A binder for this STAS/SEC14 domain-containing protein from Comamonadaceae faces a mixed surface. Where the target's strands meet a helix, greasy side chains lie among polar and charged ones. Covering the greasy ones releases water, which is favorable, while covering a charge is costly unless it finds a partner. The problem is to fit both kinds of chemistry at once.

The target's sequence is: MSFDIAVHDEAQLTRVAVTGRVTLGQLASLMQVLQVDSRAWPHEFVLLDFSGIEDRFPATEKELLGHVARCRLLGRRVTVRWPADAPHA

The starting design, an 88-residue minibinder with three helices, is: EEEEDEEEVEILAEEARARREKLIRLAAEYFKDDPDGLDLFFHLLKIIIARRIKRAKNNPAAALESVITLLRQFIEFLEQLKRERRAQ

The predicted pose of the binder on its target:
């Protein structure tokens, strides 16, 4: 089981990209760890880019995780991007 | 050529190593029943440290100061999580 994480400083935001296989618990733990590092981030805006993970989660769990992210990164404006639902193409 | 800067860097490097060793012990203890959590923690920590070093550009003392600060913050973070777990 493996995943990859990248943290990029873009022009107006910090982007944290996660790809591969990951559990909701791991994503929640990621936010706890990011909370520590985020004290030094230069941008108000944060994108948690989970569009490249292989796992899919129910909408209620995604909403809960979004709430956790905003609580852990308090003082930042956090957007969470999830993978698209199963595409028809 | 061998300036006082080399001595300062060596002192900072020794401090960073000591704090890293403590952080490794604390993380191993906290995540002893959660190997996936431990793996995520060290993976992310490595990425974050690399970013701090890159941000310092070619100033090794500044890089070490930033890493020491980060390691101290993560030690405090794990100690707080351990206290919260026991306050259960």
């Amino acid at each position: 089981m493996s995943f990859d994480i990248a943290v990029h400083d873009e022009a107006q935001l910090t982007r944290v990209a996660v790809t591969g296989r990951v559990t909701l618990g791991q994503l929640a733990s990621l936010m706890q760890v990011l909370q520590v590092d985020s004290r030094a981030w230069p941008h108000e805006f944060v994108l948690l880019d989970f569009s490249g993970i292989e796992d899919r989660f129910p909408a209620t769990e995604k909403e809960l995780l979004g709430h956790v992210a905003r609580c852990r990164l308090l003082g930042r404006r956090v957007t969470v991007r999830w993978p698209a639902d199963a595409p028809h193409a | 050529e061998e300036e006082e800067d080399e001595e300062e860097v060596e002192i900072l490097a020794e401090e960073a190593r000591a704090r890293r060793e403590k952080l490794i012990r604390l993380a191993a203890e906290y995540f002893k029943d959660d190997p996936d959590g431990l793996d995520l923690f060290f993976h992310l920590l490595k990425i974050i440290i690399a970013r701090r070093i890159k941000r310092a550009k070619n100033n090794p003392a500044a890089a070490l100061e930033s890493v020491i600060t980060l390691l101290r913050q993560f030690i405090e973070f794990l100690e707080q999580l351990k206290r919260e777990r026991r306050a259960q």

All structures and binding effects here are computational predictions, with nothing measured in a laboratory. Each mutant is made from the running best, initially the starting design, and compared with it.

## Position 47

Where does the Ile47Phe mutant stand against the running best in predicted binding? Far behind.

The binder's Ile47, on its second helix, rests against the target's strand residues Ile5 and Val7. With phenylalanine there, no reliable bound arrangement emerges. Both side chains are hydrophobic, so the likely difficulty is shape: a broad, rigid ring may not fit where a compact, branched chain does. Ile47 stays.

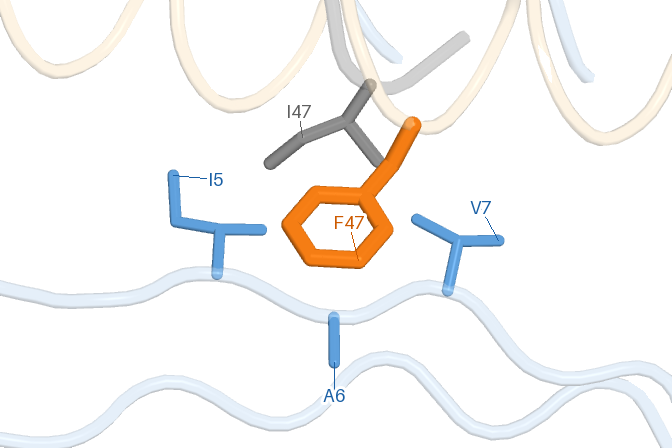
Ile47Phe near the target's Ile5, Ala6 and Val7, with the old side chain in gray, the new one in orange and target residues in blue. Only one of the repeated predictions is pictured each time, with dashes for its possible hydrogen bonds; some don't hold up in repeat predictions, and the text doesn't count them.

## Position 52

Does Arg52Met reduce the binder's predicted affinity? Yes, it seems to fall sharply.

Arg52, on the binder's second helix, forms a salt bridge with the target's Asp37. Methionine keeps much of the length but none of the charge, and the mutant cannot be placed on the target with confidence. Losing the charge pair is a plausible cause, and the arginine is kept.

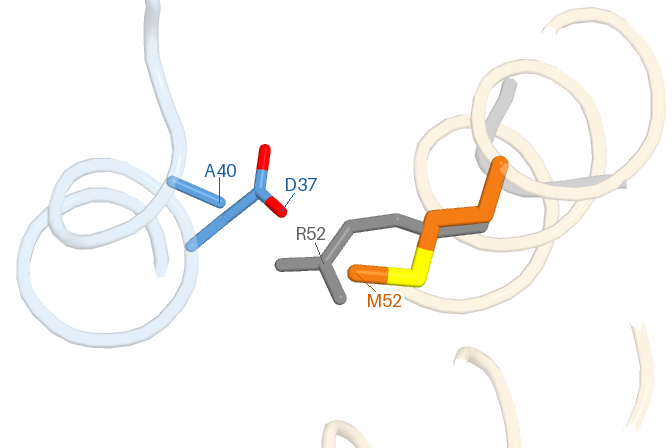
Arg52Met, laid onto the earlier design's pose, beside the target's Asp37 and Ala40.

## Positions 70 and 77

Does the Leu70Phe + Phe77Leu mutant retain less affinity than the running best? No, it is predicted to hold more.

Both positions lie on the binder's third helix. Leu70 only grazes the target's Asp37, whereas Phe70 packs against both Val36 and Asp37. Leu77 keeps the contacts that Phe77 makes with the target's Gln32 and Val36. Elsewhere, the binder's Asp36 gains a backbone hydrogen bond to target Gln26 and its Leu40 reaches target Ile5, while its Leu44 loses target Leu34.

Moving the ring along the helix may put bulk where there is room for it, though neither substitution is tested alone. Both enter the running best.

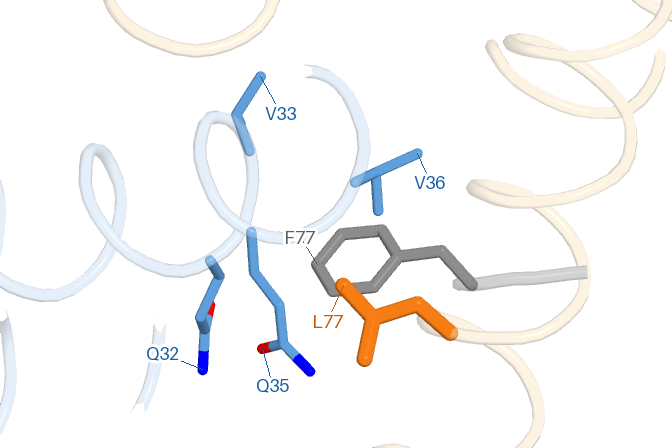
Phe77Leu near the target's Gln32, Val33, Gln35 and Val36.

## Positions 39 and 70

Suppose we swap in Asp39Leu + Phe70Trp: would that be an upgrade for binding? No, it is predicted to be a large downgrade.

The binder's Asp39, on the second helix, brushes the target's Met1 and Phe3, while its Phe70 lies against target Val36 and Asp37. The mutant yields no dependable complex. Tryptophan may be too bulky, or leucine may be unsuited to the edge of the site. The two effects cannot be separated, and neither substitution is kept.

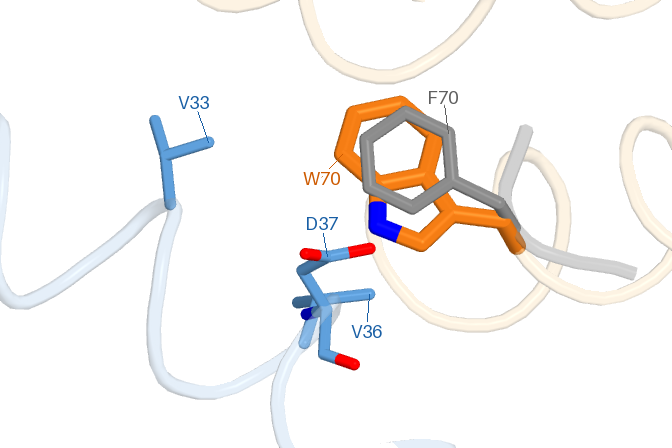
Phe70Trp near the target's Val33, Val36 and Asp37.

## Position 51

How does Arg51Tyr rate as a change to binding? Most likely very harmful, according to the prediction.

Arg51, on the binder's second helix, packs on the target's Val7 and forms salt bridges with its Asp9 and Asp37. Arginine suits such a spot because it has a hydrocarbon stem and a charged tip. Tyrosine offers a packing surface but no positive charge, which may be why no convincing binding mode is found. Arg51 remains.

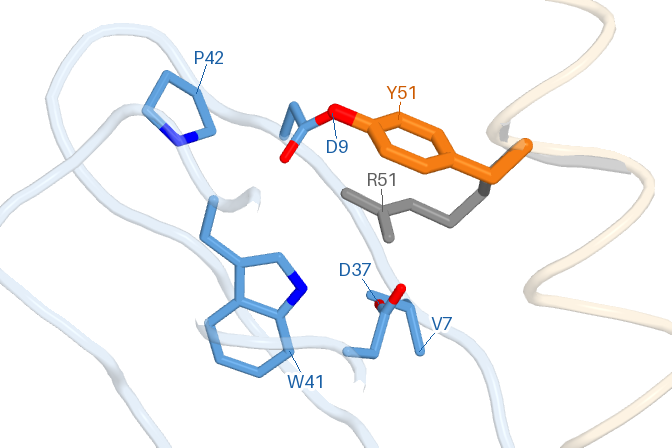
Arg51Tyr, laid onto the earlier design's pose, among the target's Val7, Asp9, Asp37, Trp41 and Pro42.

## Position 48

Where does the Ile48Lys mutant stand relative to the running best? Its predicted binding is a long way behind.

The binder's Ile48, also on the second helix, packs against the target's Asp37. A lysine might look like a natural partner for that acid, yet the mutant has no well-defined position on the target. Perhaps this spot is too enclosed for a charge that must shed its water. The isoleucine stays.

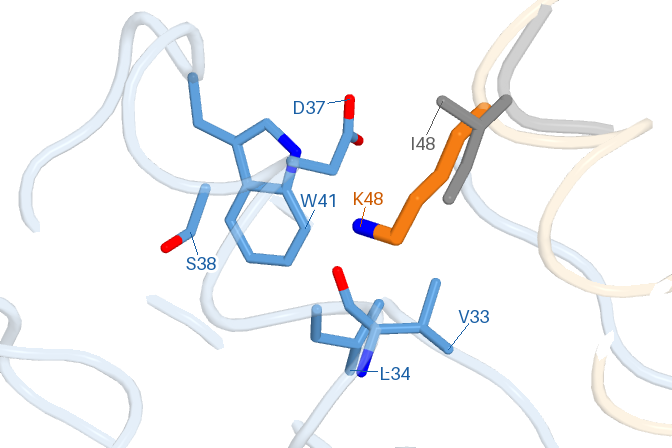
Ile48Lys, laid onto the earlier design's pose, near the target's Val33, Leu34, Asp37 and Trp41.

## Positions 31 and 52

Does Phe31Tyr + Arg52Val lower the computed affinity? Yes, it appears to decrease.

At position 31, on the binder's first helix, either ring makes only slight contact with the target's Ser29. Val52 merely skims the target's Asp37, so the salt bridge from Arg52 is gone. The binder's Arg55 takes up a bridge to that aspartate, while its His43 loses a hydrogen bond to target Asp4.

The decline agrees with Arg52Met in suggesting that position 52 needs its charge, although Tyr31 may contribute. The pair is dropped.

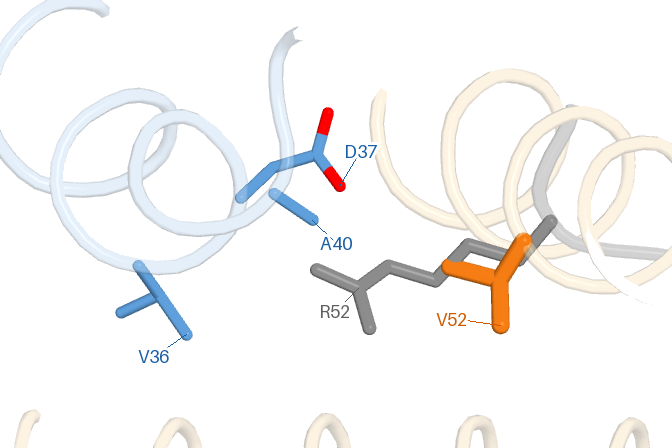
Arg52Val beside the target's Val36, Asp37 and Ala40.

## Position 39

Does the Asp39Glu mutant retain less predicted affinity than the running best? No, it holds more.

The binder's Asp39 hardly reaches the target's Met1 and Phe3, but Glu39 packs on Phe3. Glutamate has the same charge and one more methylene group, which probably lets its stem lie against the ring while its tip stays in water. Glu39 is carried forward.

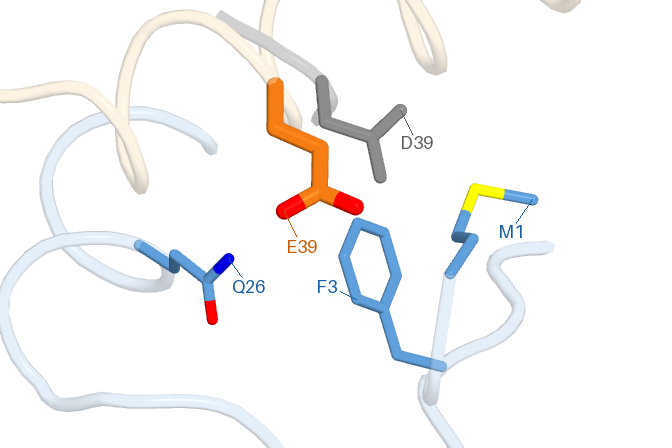
Asp39Glu near the target's Met1, Phe3 and Gln26.

## Positions 37 and 40

Would swapping in Gly37Ala + Leu40Met be an upgrade for binding? Yes, the prediction is an upgrade.

Both sit on the binder's second helix. Gly37 is in faint contact with the target's Gln26 and Ser29, whereas Ala37 makes a backbone hydrogen bond to Ser29. Met40 touches the same target residues as Leu40: Phe3, Ile5, Gln26, Ser29 and Leu30.

Alanine generally steadies a helix better than glycine, and flexible methionine may follow this surface more closely than leucine. Either could account for the gain, and both join the running best.

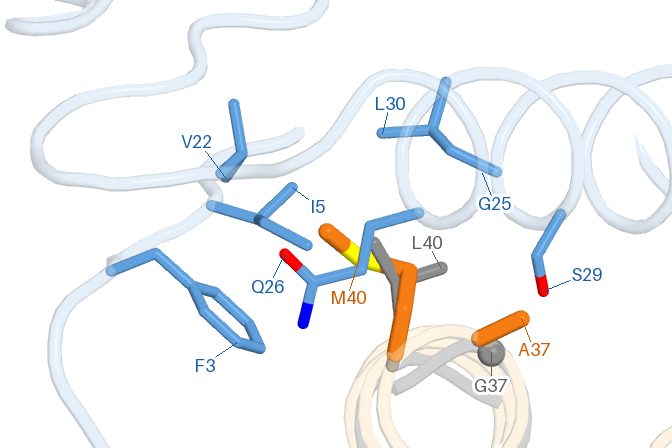
Gly37Ala + Leu40Met near the target's Phe3, Ile5, Gln26, Ser29 and Leu30.

## Position 43

How should we rate His43Lys for binding? It is predicted to be harmful.

In the running best, His43 on the binder's second helix packs on the target's Met1, Phe3 and Ile5. Lys43 keeps the Phe3 contact and hydrogen bonds to that residue's backbone, but gives up Met1 and Ile5. The flat ring seems to cover this patch better than a slender chain, even one that brings a hydrogen bond. His43 is retained.

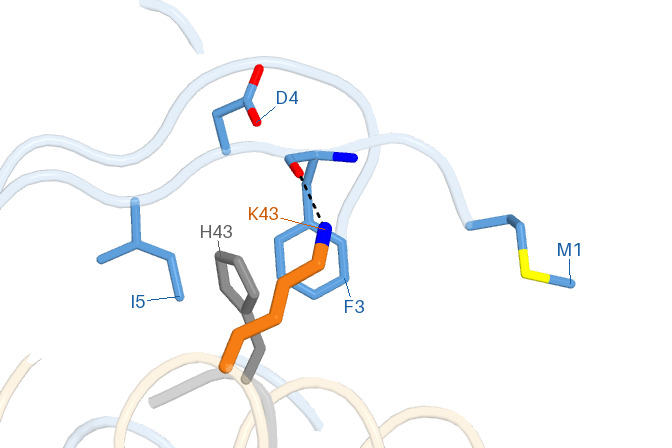
His43Lys beside the target's Met1, Phe3, Asp4 and Ile5.

## Positions 30 and 36

How does the Tyr30Ile + Asp36Ala mutant place against the running best? It falls behind in predicted binding.

Tyr30, on the binder's first helix, just reaches the target's Gln32, while Ile30 has no lasting target contact. On the second helix, Ala36 preserves both the packing and the backbone hydrogen bond that Asp36 has with target Gln26.

The other losses are scattered: the binder's Phe31 and Met40 come away from target Ser29, and its Leu77 from target Gln35. This suggests a small shift in how the binder sits, which cannot be assigned to either substitution. Both are left out.

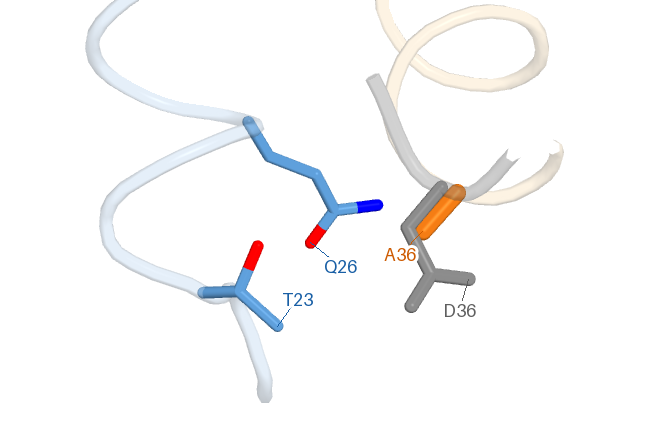
Asp36Ala near the target's Thr23 and Gln26.

## Position 74

Does Phe74Leu weaken the binder's hold on the target? No, the computed affinity seems to increase.

Phe74, on the binder's third helix, packs on the target's Val33 and Val36. Leu74 keeps only Val36, and the binder's Met40 also loses its contact with target Ser29. These losses do not explain an improvement, though a smaller side chain might relieve crowding. Leu74 becomes part of the running best.

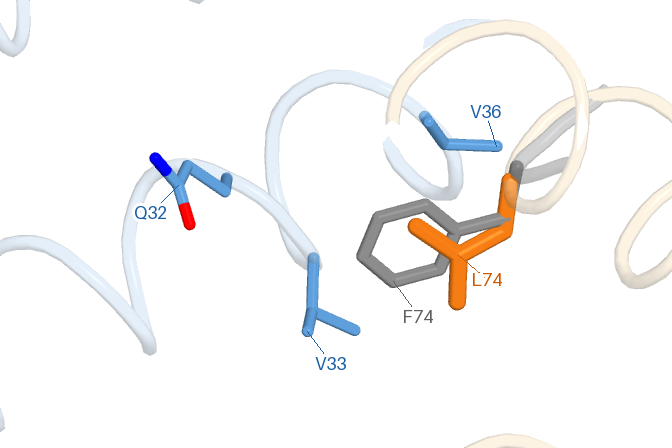
Phe74Leu near the target's Gln32, Val33 and Val36.

## Positions 36 and 56

Does the Asp36Gly + Ala56Tyr mutant retain less affinity than the running best? No, it is expected to retain about the same.

The binder's Gly36 stops packing on the target's Gln26 but keeps the backbone hydrogen bond, which needs no side chain. Position 56, at the far end of the second helix, makes no steady target contact as alanine or tyrosine. The binder's Leu74 picks up target Val33.

Unless the effects cancel, the side chain of the binder's Asp36 matters little, which hints that Tyr30Ile lies behind the earlier decline. The running best is unchanged.

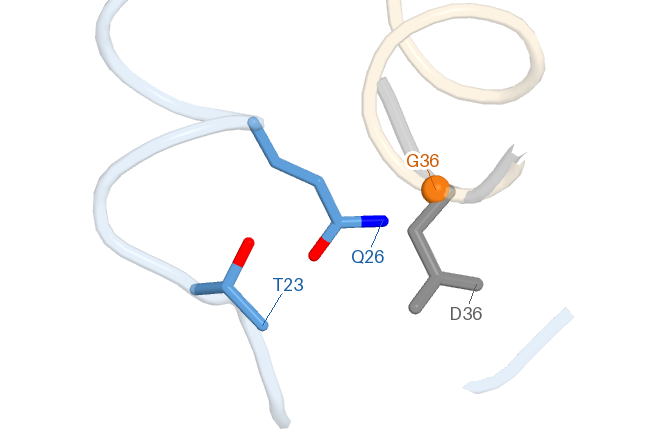
Asp36Gly near the target's Thr23 and Gln26.

## Position 57

If we put in Lys57Arg, would binding get an upgrade? No, the prediction is more of a wash.

Position 57 is in a binder loop, where neither lysine nor arginine stays in touch with the target. Exchanging one positive side chain for another away from the interface presumably gives the target little to respond to. Lys57 stays.

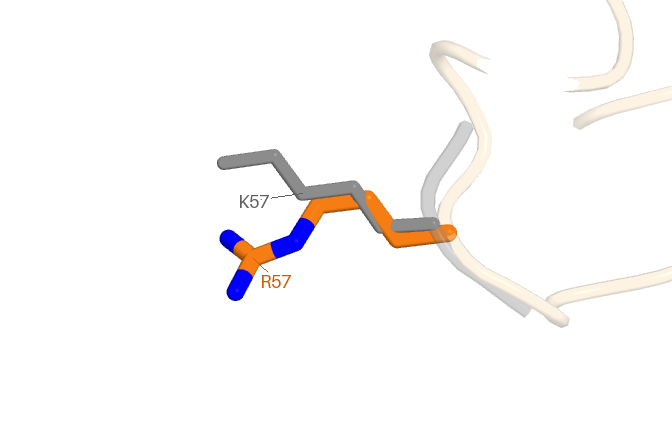
Lys57Arg, with no target residue close enough to be drawn.

## Positions 5 and 85

How does Asp5Ser + Arg85Lys rate for binding? Most likely neutral, by the prediction.

These positions lie near the binder's ends, on its first and third helices, and neither engages the target before or after. A salt bridge between the binder's Arg55 and the target's Asp9 disappears without evident cost, so that bridge may be dispensable. Neither substitution is adopted.

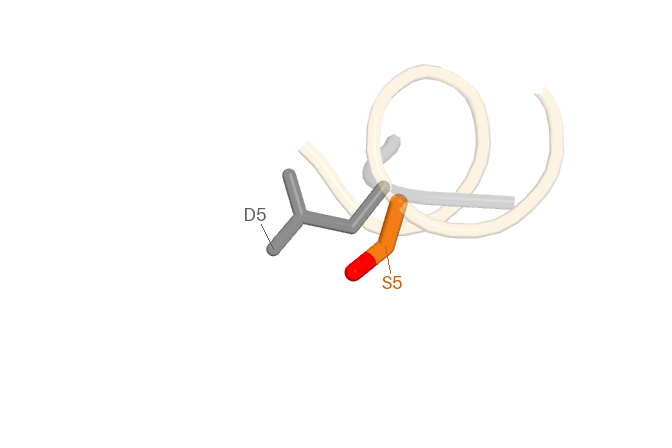
Asp5Ser, with no target residue near enough to appear.

## Position 74 again

Where does the Leu74Val mutant stand relative to the running best? Behind it, in predicted binding.

The binder's Val74 still packs on the target's Val36, as Leu74 does, and the neighboring Gln73 gains a contact there too. Farther along that helix, however, the binder's Leu77 loses target Gln35 and its Leu81 loses target Gln32.

Valine is shorter than leucine and less at home in a helix, so it may alter how the third helix lies. Since phenylalanine also does worse, leucine looks like the best-fitting of the three, and it is kept.

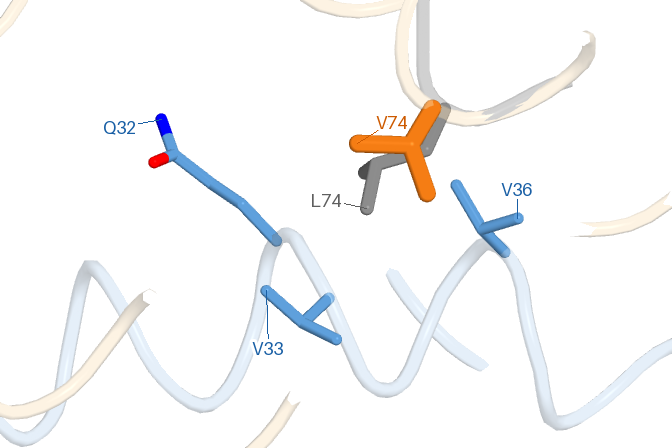
Leu74Val near the target's Gln32, Val33 and Val36.

## The resulting design

The best design overall carries Gly37Ala + Asp39Glu + Leu40Met + Leu70Phe + Phe74Leu + Phe77Leu. It is predicted to bind far better than the starting design, and its interface is modelled with confidence.

Its sequence is: EEEEDEEEVEILAEEARARREKLIRLAAEYFKDDPDALEMFFHLLKIIIARRIKRAKNNPAAALESVITFLRQLIELLEQLKRERRAQ

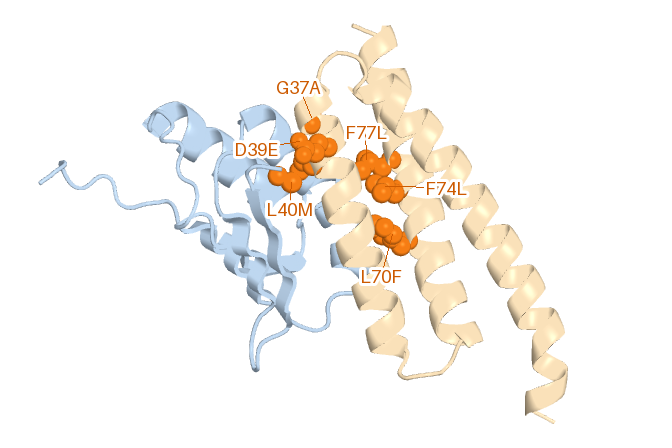
The whole final complex, with the target in pale blue, the binder in pale orange and the side chains that differ from the start as orange spheres.

## What this target wants

The predictions favor a closely fitted hydrophobic center on the binder's second helix. Met40, Phe41, Leu44 and Ile47 together cover the target's Phe3, Ile5, Leu30, Val33 and Leu34, although positions 41 and 44 are never varied here. Beside them, the favored choices are a histidine ring at 43, a glutamate long enough to reach target Phe3 from 39, and alanine at 37, which arrives together with Met40.

Toward the target's Asp9 and Asp37, the predictions favor arginines at binder positions 51 and 52, with a nonpolar isoleucine at 48. On the third helix they favor Phe70, Leu74 and Leu77, packed around the target's Val36. The changes tried away from the interface, at binder positions 5, 56, 57 and 85, offer no evident gain.

The predictions argue against removing the charge at binder position 51 or 52, placing lysine at 43 or 48, enlarging 47 to phenylalanine, or shrinking 74 to valine. They also disfavor the pairs Asp39Leu + Phe70Trp and Tyr30Ile + Asp36Ala. On this target, a side chain's fit to its particular spot appears to count for more than added bulk.